Client: The target is a DUF2508 domain-containing protein from Anaerobranca: MKEILELSKQLQEAIKRRDQYELQANLVDKELFDAIYSKYLAEVEYINYIIKQAKALYDREDFHILRKKKNGRKIK

The starting antibody Fv, numbered sequentially along each chain, is: VH: EVQLQESGPSLVKPSQTLSLTCSVTGDSITGFLYSWIRKFPGNKLEYMGYIDFYRDASYHPSLKSRISITRDTSKNQYYLQLNSVTTEDTATYYCASSNPRVWGAGTTVTVSS VL: DIVLTQSPATLSVTPGDSVSLSCRASQSIFNALHWYQQKSHESPRLLIKYASELESGIPSRFSGSGSGTDFTLSINSVETEDFGMYFCQQSLETLYTFGGGTKLEIK

This is the structural model for those sequences.
Amino acid sequence: MKEILELSKQLQEAIKRRDQYELQANLVDKELFDAIYSKYLAEVEYINYIIKQAKALYDREDFHILRKKKNGRKIK
Amino acid sequence: EVQLQESGPSLVKPSQTLSLTCSVTGDSITGFLYSWIRKFPGNKLEYMGYIDFYRDASYHPSLKSRISITRDTSKNQYYLQLNSVTTEDTATYYCASSNPRVWGAGTTVTVSS
Amino acid sequence: DIVLTQSPATLSVTPGDSVSLSCRASQSIFNALHWYQQKSHESPRLLIKYASELESGIPSRFSGSGSGTDFTLSINSVETEDFGMYFCQQSLETLYTFGGGTKLEIK
């Protein structure tokens, strides 16, 4: 389904941004640190939001893309 | 080049507190997310917990009642305390940073009478 | 609490064989799955990030696949330097977790 694929793309991008900010925060001057740290925290919250949305879509509909008919596991 | 080094006792008696130090050296400043990870004799890894830049630590639920992770940024060090140890706490202890991309060499701690 | 289950626990092979190692998550972790190698008396080394992305400096005989709950690390034509422990790790949720490990050993 198009909607769940878009959430998956957004999630993958957010995870990479979070990780990039984590690395940057270890390398910047103290003056810039608070800005980078705030961006890191924002991505953490955004990831949590996307996970919540993806689980709600899974619970509402039976989506084969994320489920993959291997062992029947589902996001709840 | 950032380097992490664990230090502390190699032998601790049951019911005592295990205390380890992670020293950070190199070009990098002390980061905001440092963690302790341990490897048991059966080769299993456990992410014990991490410390945030603002000193908010988060711990594995199974350790929450007896673990403490703290930091002293003036010394570029962070610390692990594990209270009330048993022989099941025998492991190699690693400090790490980032995701974790940088690992210390590890220090083996045996809990034994 | 995200549990990662690795199988098999031990895999005995001859250099030159191709192998696949499995990691299964207790809930979907999307692509937030990373693979580490740990040789005796060394610290773990990142091999694969985000399920399928090869880390810089890692030989191309290593590859990763999967998403959601089922993940695979593949080693095409195992070399003698590849023997050791392999761990998967999830980074979807804080307090990251590791799988139980697969020992790759010489037959």
């Amino acid at each position: 389904m198009k909607e769940i694929l878009e959430l998956s793309k957004q999630l993958q991008e957010a995870i990479k941004r979070r990780d990039q900010y984590e690395l940057q925060a270890n390398l910047v001057d103290k003056e810039l640190f608070d800005a980078i740290y705030s961006k890191y925290l924002a991505e953490v919250e955004y990831i949590n939001y996307i996970i919540k949305q993806a689980k709600a879509l899974y619970d509402r509909e039976d989506f084969h893309i994320l489920r993959k008919k291997k062992n029947g596991r589902k996001i709840k | 080049e950032v380097q992490l080094q664990e230090s502390g006792p190699s032998l601790v008696k049951p019911s005592q507190t295990l205390s380890l130090t992670c020293s950070v050296t190199g070009d990098s400043i002390t980061g905001f997310l440092y963690s302790w990870i341990r490897k048991f004799p059966g080769n299993k890894l456990e992410y014990m917990g991490y410390i945030d830049f603002y000193r908010d630590a988060s711990y594995h639920p199974s350790l929450k009642s007896r673990i403490s992770i703290t930091r002293d940024t003036s010394k570029n060090q962070y610390y692990l305390q594990l209270n009330s140890v048993t022989t099941e706490d025998t492991a190699t202890y690693y400090c790490a940073s980032s995701n974790p991309r940088v690992w210390g060499a590890g220090t083996t701690v045996t809990v034994s009478s | 609490d995200i549990v990662l289950t690795q199988s098999p626990a031990t895999l005995s092979v001859t250099p030159g064989d191709s192998v696949s190692l499995s990691c299964r998550a207790s809930q979907s972790i999307f692509n937030a799955l990373h693979w580490y190698q740990q040789k005796s008396h060394e610290s773990p080394r990142l091999l694969i990030k985000y399920a399928s992305e090869l880390e810089s400096g890692i030989p191309s005989r290593f590859s990763g696949s999967g998403s959601g709950t089922d993940f695979t690390l593949s080693i095409n034509s195992v070399e003698t330097e590849d023997f050791g422990m392999y761990f998967c790790q999830q980074s979807l949720e804080t307090l990251y977790t590791f799988g139980g490990g697969t020992k790759l050993e010489i037959k």

Consultant: All structures and binding effects here are predicted, not measured.

Client: The first step changes VH S to G at position 28, G to D at position 31 and F to W at position 53. What happens?

Consultant: It scores below the starting design, which remains the parent. VH S28 hydrogen-bonded to the backbone of target N26, VH G31 grazed that residue, and VH F53 rested on target F33. The variant cannot be placed reliably, so the cause is unclear.

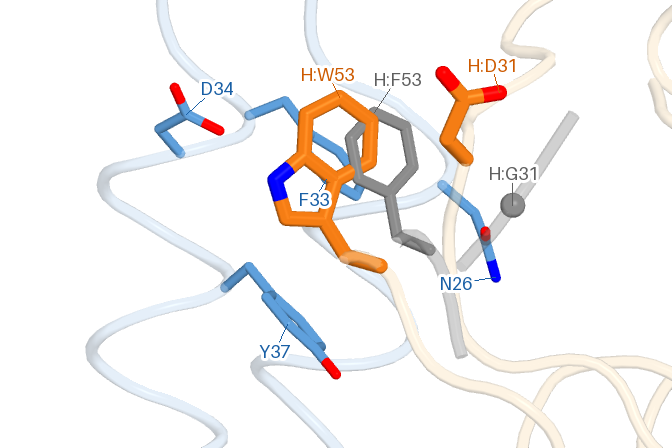
VH changes F to W at position 53 and G to D at position 31 near target N26, F33 and Y37, with old side chains gray, new ones orange and target residues blue. In every panel, a dashed line is a polar contact in that particular model; the text goes by what most predictions agree on, which may be fewer bonds.

Client: What about VL S to R at position 91 and Y to R at position 96?

Consultant: The pair is computed to be strongly unfavorable. VL S91 made a backbone hydrogen bond to target R18, which VL Y96 brushed. No dependable pose emerges, but two arginines there might crowd and repel R18.

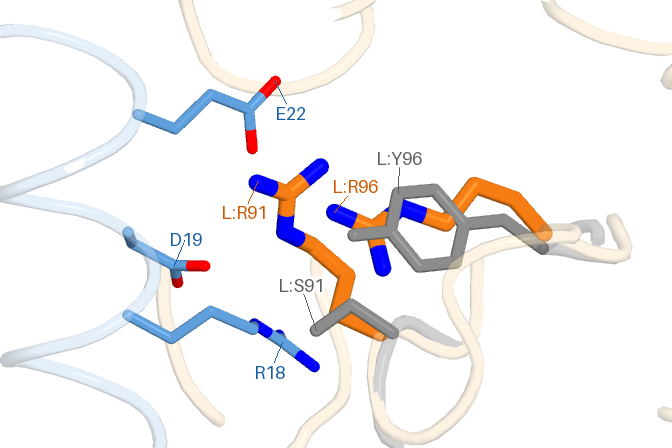
Arginines at VL positions 91 and 96, overlaid on the parent's pose near target R18 and E22.

Client: And VL F to W at position 30?

Consultant: That scores above the parent and replaces it. The phenylalanine lay against target L11. Tryptophan keeps that contact, extends to target S8 and A54, and hydrogen-bonds to S8. Its larger ring and indole NH probably suit this mostly nonpolar patch with a hydroxyl at its edge. Elsewhere, VH N99 gains a backbone bond to target E22, while VH S28 loses its bond.

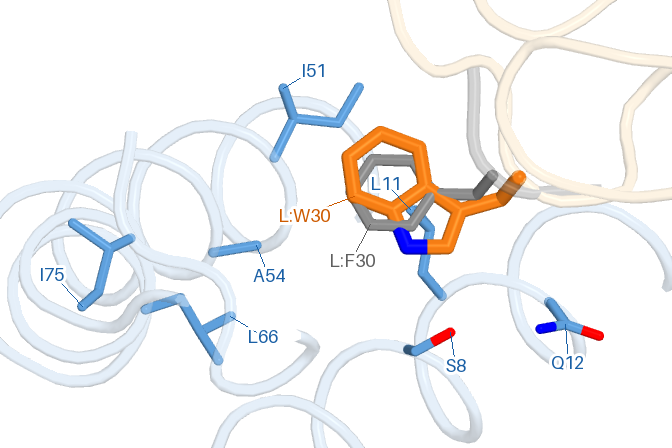
VL F to W at position 30, beside target S8, L11 and A54.

Client: Next come VH L to P at position 33, VH Y to L at position 54 and VL Y to M at position 96.

Consultant: This scores far below the parent, with no trustworthy pose. VH L33 leaned on target E22 and Y37, VH Y54 hydrogen-bonded to target D34, and VL Y96 made only glancing contact. Proline may distort CDR-H1, though any of the three could be responsible.

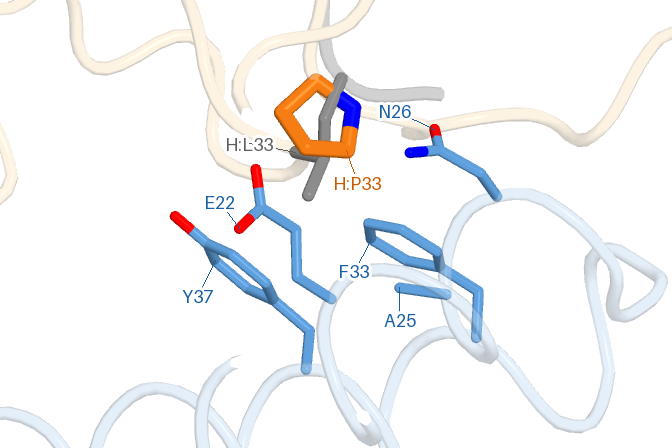
VH L to P at position 33, overlaid on the parent's pose near target E22 and Y37.

Client: How do VH G to R at position 31 and P to N at position 100 fare?

Consultant: They are computed to be favorable, and both carry forward. Where glycine skimmed only target N26, arginine also reaches V28, D29 and K30 in the target's loop, lightly. VH position 100 has no stable contact either way, but neighboring VH N99 gains another hydrogen bond to target E22. Added reach or a freer CDR-H3 could explain the gain.

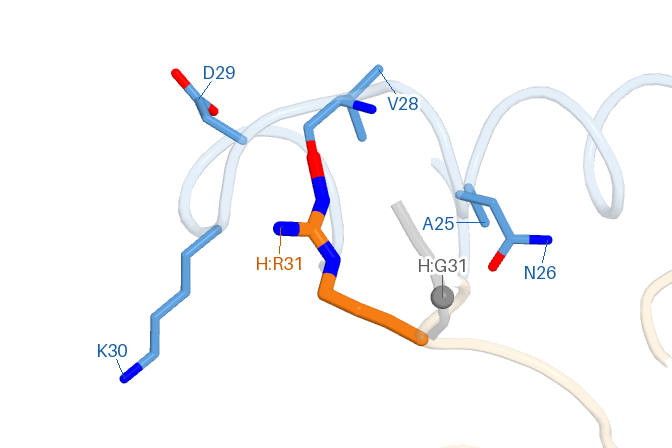
VH G to R at position 31, near target N26, V28, D29 and K30.

Client: Suppose we combine VH F to L at position 32, VH N to A at position 99 and VL W to F at position 30?

Consultant: The result scores far below the parent. The pose moves, and VH position 32 loses its packing against target E22, A25, F33, Y37 and Y40. Alanine keeps only the backbone bond to target E22, and VL position 30 gives up the target S8 bond and A54 contact. All three side chains shrink, plausibly leaving gaps.

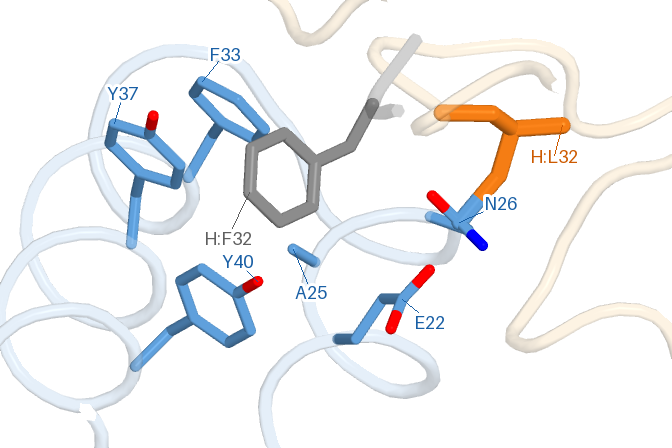
VH F to L at position 32, among target A25, F33, Y37 and Y40.

Client: What of VH L to N at position 33, VH R to F at position 101 and VL T to F at position 94?

Consultant: Together they are computed to be very unfavorable, and the binder shifts. Asparagine trades packing on target E22 and Y40 for hydrogen bonds to E22 and Y37. VH position 101 leaves target L23, and VL position 94 loses its faint contacts. The new bonds apparently cannot repay the lost packing.

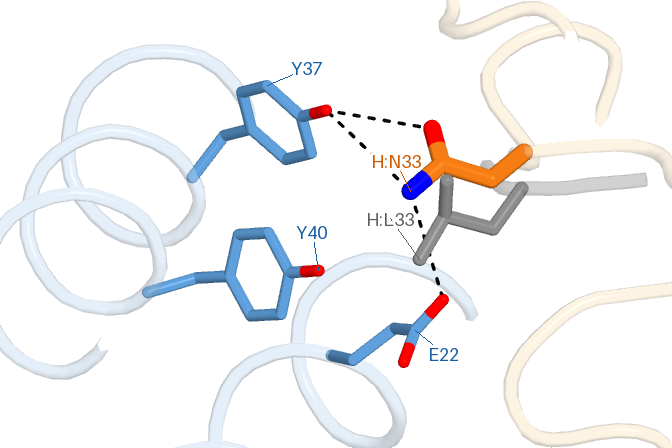
VH L to N at position 33, beside target E22, Y37 and Y40.

Client: Then VH S to T at position 28 with VL Y to F at position 50?

Consultant: This step scores far below the parent. VH position 28 makes no lasting contact in either form. Phenylalanine still lies on target I15 and K16, but lacks the hydroxyl that bonded to target D19. The pose slips, costing VH F32 its backbone bond to target N26. The missing hydroxyl is the likelier cause, though it is not isolated.

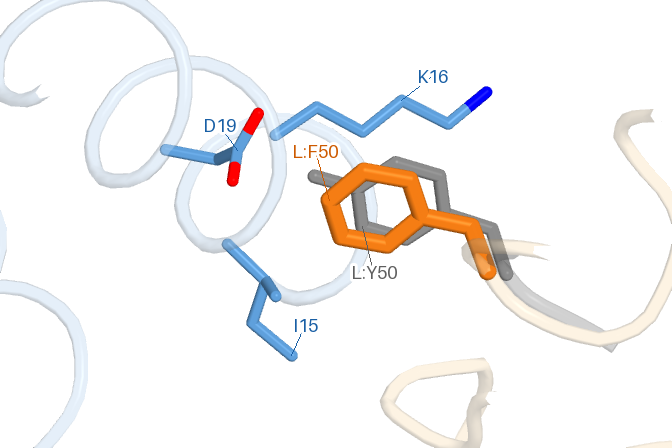
VL Y to F at position 50, with target I15, K16 and D19.

Client: What does VH N to A at position 99 do alone?

Consultant: It scores level with the parent, which stays. The side-chain bond and packing with target E22 disappear, while the backbone bond survives. The amide therefore seems dispensable, pointing to the other two changes in the earlier step containing this alanine.

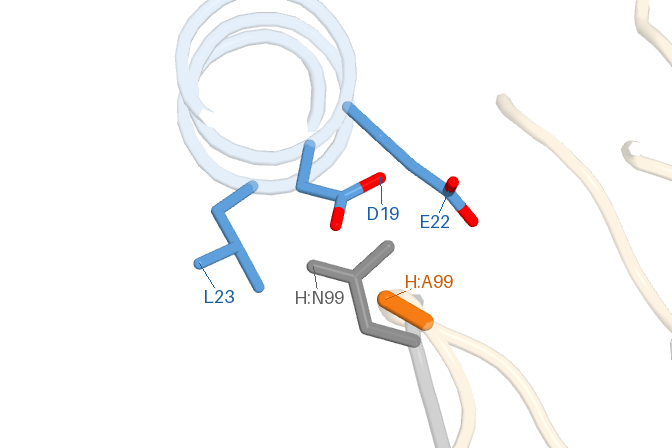
VH N to A at position 99, near target D19, E22 and L23.

Client: How about VH F to V at position 53, Y to F at position 54 and N to T at position 99?

Consultant: That trio is computed to be highly unfavorable. Valine keeps target F33 and adds Y37, but VH position 54 loses F33 and its bond to target D34. Threonine no longer bonds to target E22, and VH D52 stops packing on target Y37. These losses may add up.

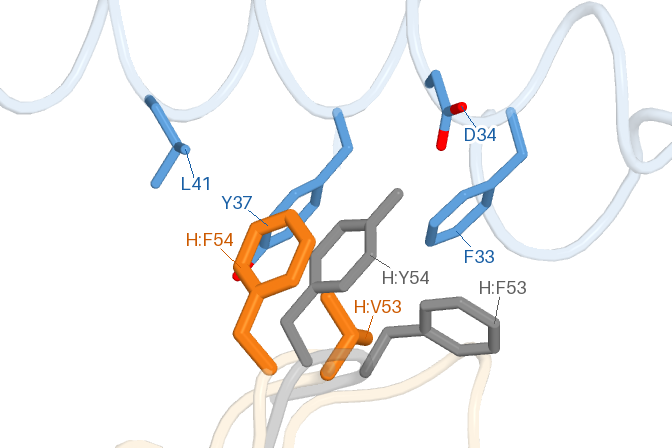
VH F to V at position 53 and Y to F at position 54, facing target F33, D34 and Y37.

Client: And VH F to L at positions 32 and 53, plus VL L to I at position 92?

Consultant: It scores below the parent. Both leucines retain their packing partners, and isoleucine adds target L11 and I15 to I51. However, backbone bonds vanish from VH position 32 to target N26 and from VL position 92 to target R18, suggesting that nonpolar contact alone is insufficient.

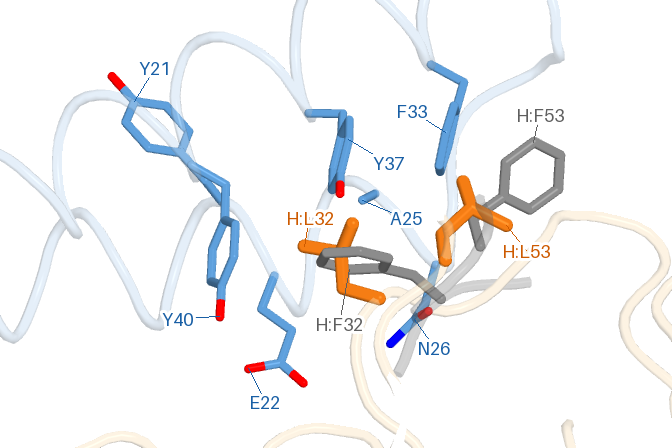
VH F to L at positions 32 and 53, near target N26, F33, Y37 and Y40.

Client: What happens with VL Y to S at position 96?

Consultant: The change is computed to be unfavorable. Tyrosine only grazed target E22, and serine makes no consistent contact. That hardly explains the drop; perhaps the ring supports the junction between VH and VL.

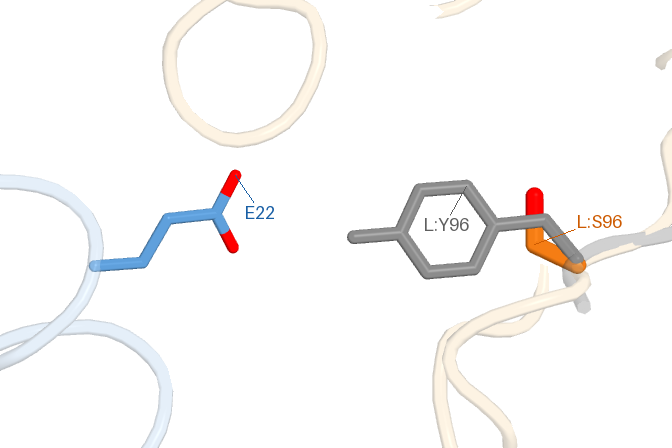
VL Y to S at position 96, near target E22.

Client: And VH T to Y at position 30?

Consultant: It scores about even with the parent and is not kept. Both residues rest on target N26, so the ring seems to find nothing extra.

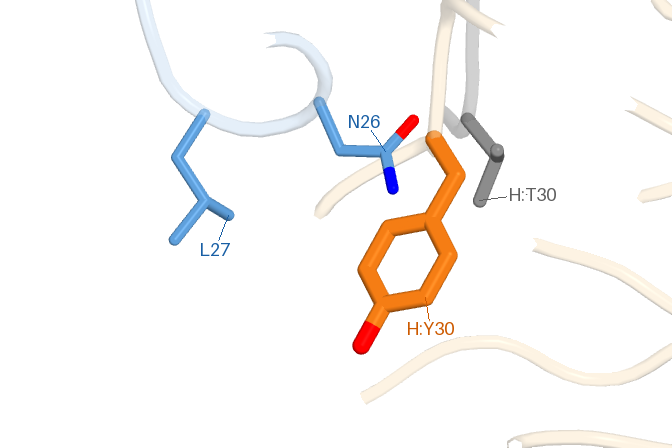
VH T to Y at position 30, beside target N26 and L27.

Client: What about VH F to Y at position 32 and N to Y at position 99?

Consultant: The pair scores far below the parent. VH position 32 loses its broad packing and backbone bond, keeping only contact with target N26. VH position 99 exchanges its bonds to target E22 for packing on D19. The added hydroxyl or bulk may fit poorly.

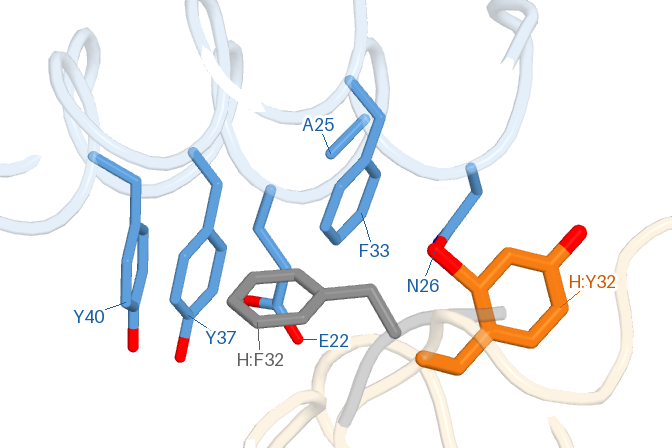
VH F to Y at position 32, near target N26, F33, Y37 and Y40.

Client: Now VL Y to N at position 50 and E to D at position 53?

Consultant: They are computed to be strongly unfavorable, leaving no credible pose. Shorter side chains may fail to reach target D19, the tyrosine's hydrogen-bond partner, and target K16, the glutamate's salt-bridge partner.

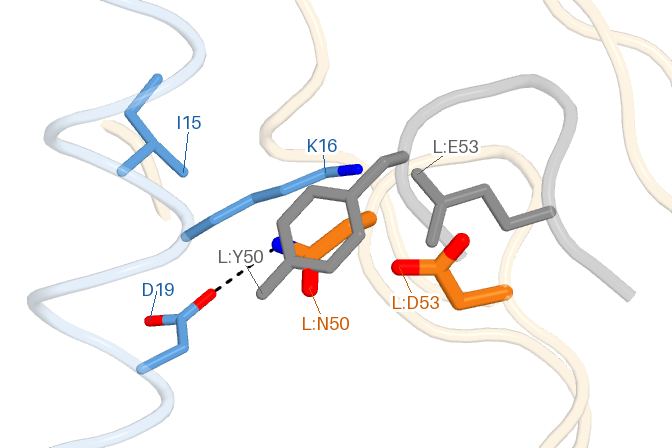
VL Y to N at position 50 and E to D at position 53, near target I15, K16 and D19.

Client: Take VH Y to K at position 54, S to L at position 98 and N to I at position 99.

Consultant: This scores above the parent, and all three are adopted. Lysine keeps target Y37 but loses F33 and the D34 bond, while leucine gives up serine's light contacts. Isoleucine replaces the bonds to target E22 with packing on D19 and E22. It may cover their carbon portions well, but with so many contacts lost, the gain is largely unexplained.

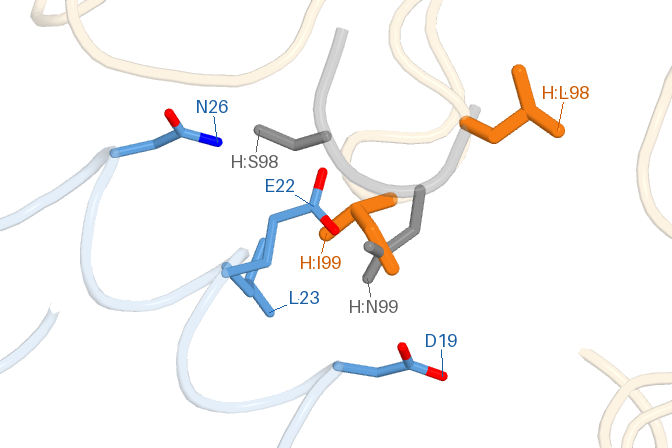
VH N to I at position 99 and S to L at position 98, near target D19, E22 and L23.

Client: How about VL N to D at position 31 and E to G at position 93?

Consultant: They are computed to be neutral, so the parent stands. VL position 31 still meets target Q12, and VL position 93 still skims target R18, suggesting some tolerance at both.

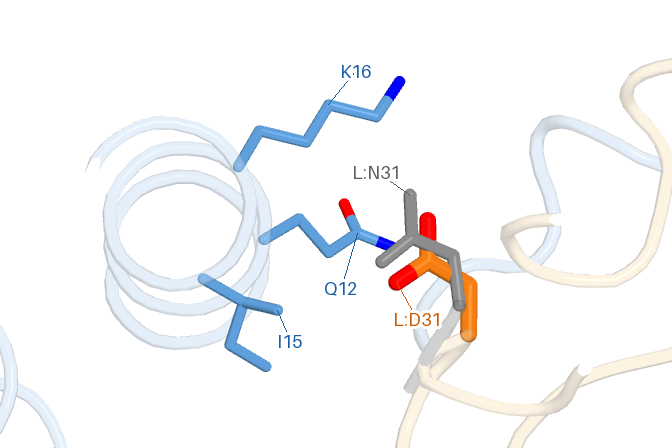
VL N to D at position 31, near target Q12, I15 and K16.

Client: And VL L to Y at position 92?

Consultant: That scores far below the parent. Leucine sat against target I51, with its backbone bonded to target R18. Tyrosine yields no reliable pose, probably because it is too bulky there.

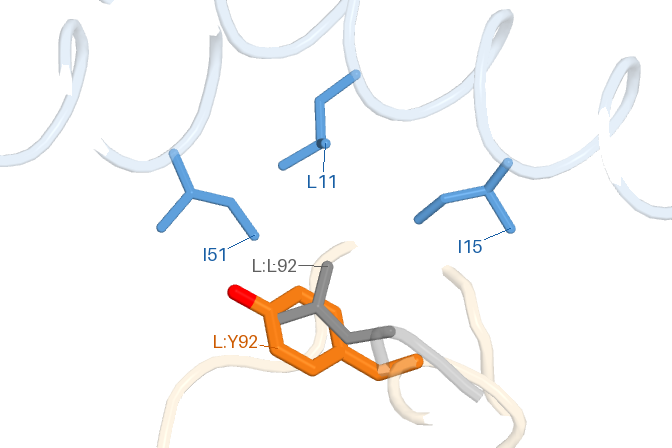
VL L to Y at position 92, among target L11, I15 and I51.

Client: Which design comes out best overall?

Consultant: The one carrying VL W30 with VH R31, K54, L98, I99 and N100. It scores far above the start, and its interface is confidently predicted: VH: EVQLQESGPSLVKPSQTLSLTCSVTGDSITRFLYSWIRKFPGNKLEYMGYIDFKRDASYHPSLKSRISITRDTSKNQYYLQLNSVTTEDTATYYCASLINRVWGAGTTVTVSS VL: DIVLTQSPATLSVTPGDSVSLSCRASQSIWNALHWYQQKSHESPRLLIKYASELESGIPSRFSGSGSGTDFTLSINSVETEDFGMYFCQQSLETLYTFGGGTKLEIK

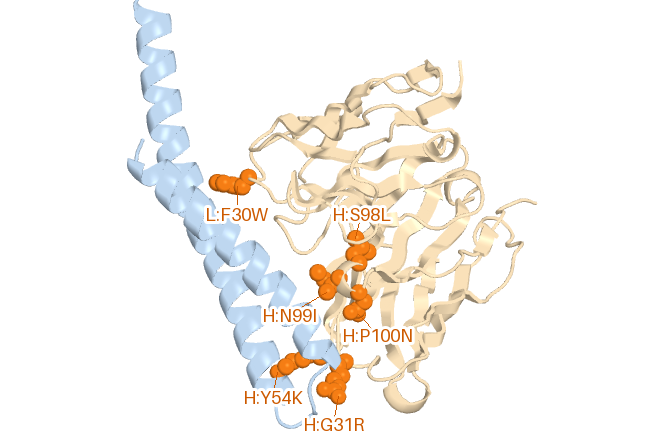
The final complex, with the target pale blue, the binder pale orange and changed side chains as orange spheres.

Client: So what does this target want from a binder?

Consultant: In VL, the predictions favor tryptophan at position 30 against target S8, L11 and A54, and leucine at 92 against target I51. They also favor tyrosine at 50 for target D19, glutamate at 53 for target K16, and backbone bonds from 91 and 92 to target R18.

In VH, the evidence comes mostly from combined changes. It supports arginine at 31, which ends up bonded to the backbone of target V28, phenylalanines at 32 and 53 against target N26 and F33, and leucine at 33 and isoleucine at 99 against target E22. VH D52 supplies a hydrogen bond to target Y37.

The predictions argue against a bulky ring at VL position 92, serine at VL position 96 and, less certainly, arginines near target R18 or loss of the VL Y50 hydroxyl.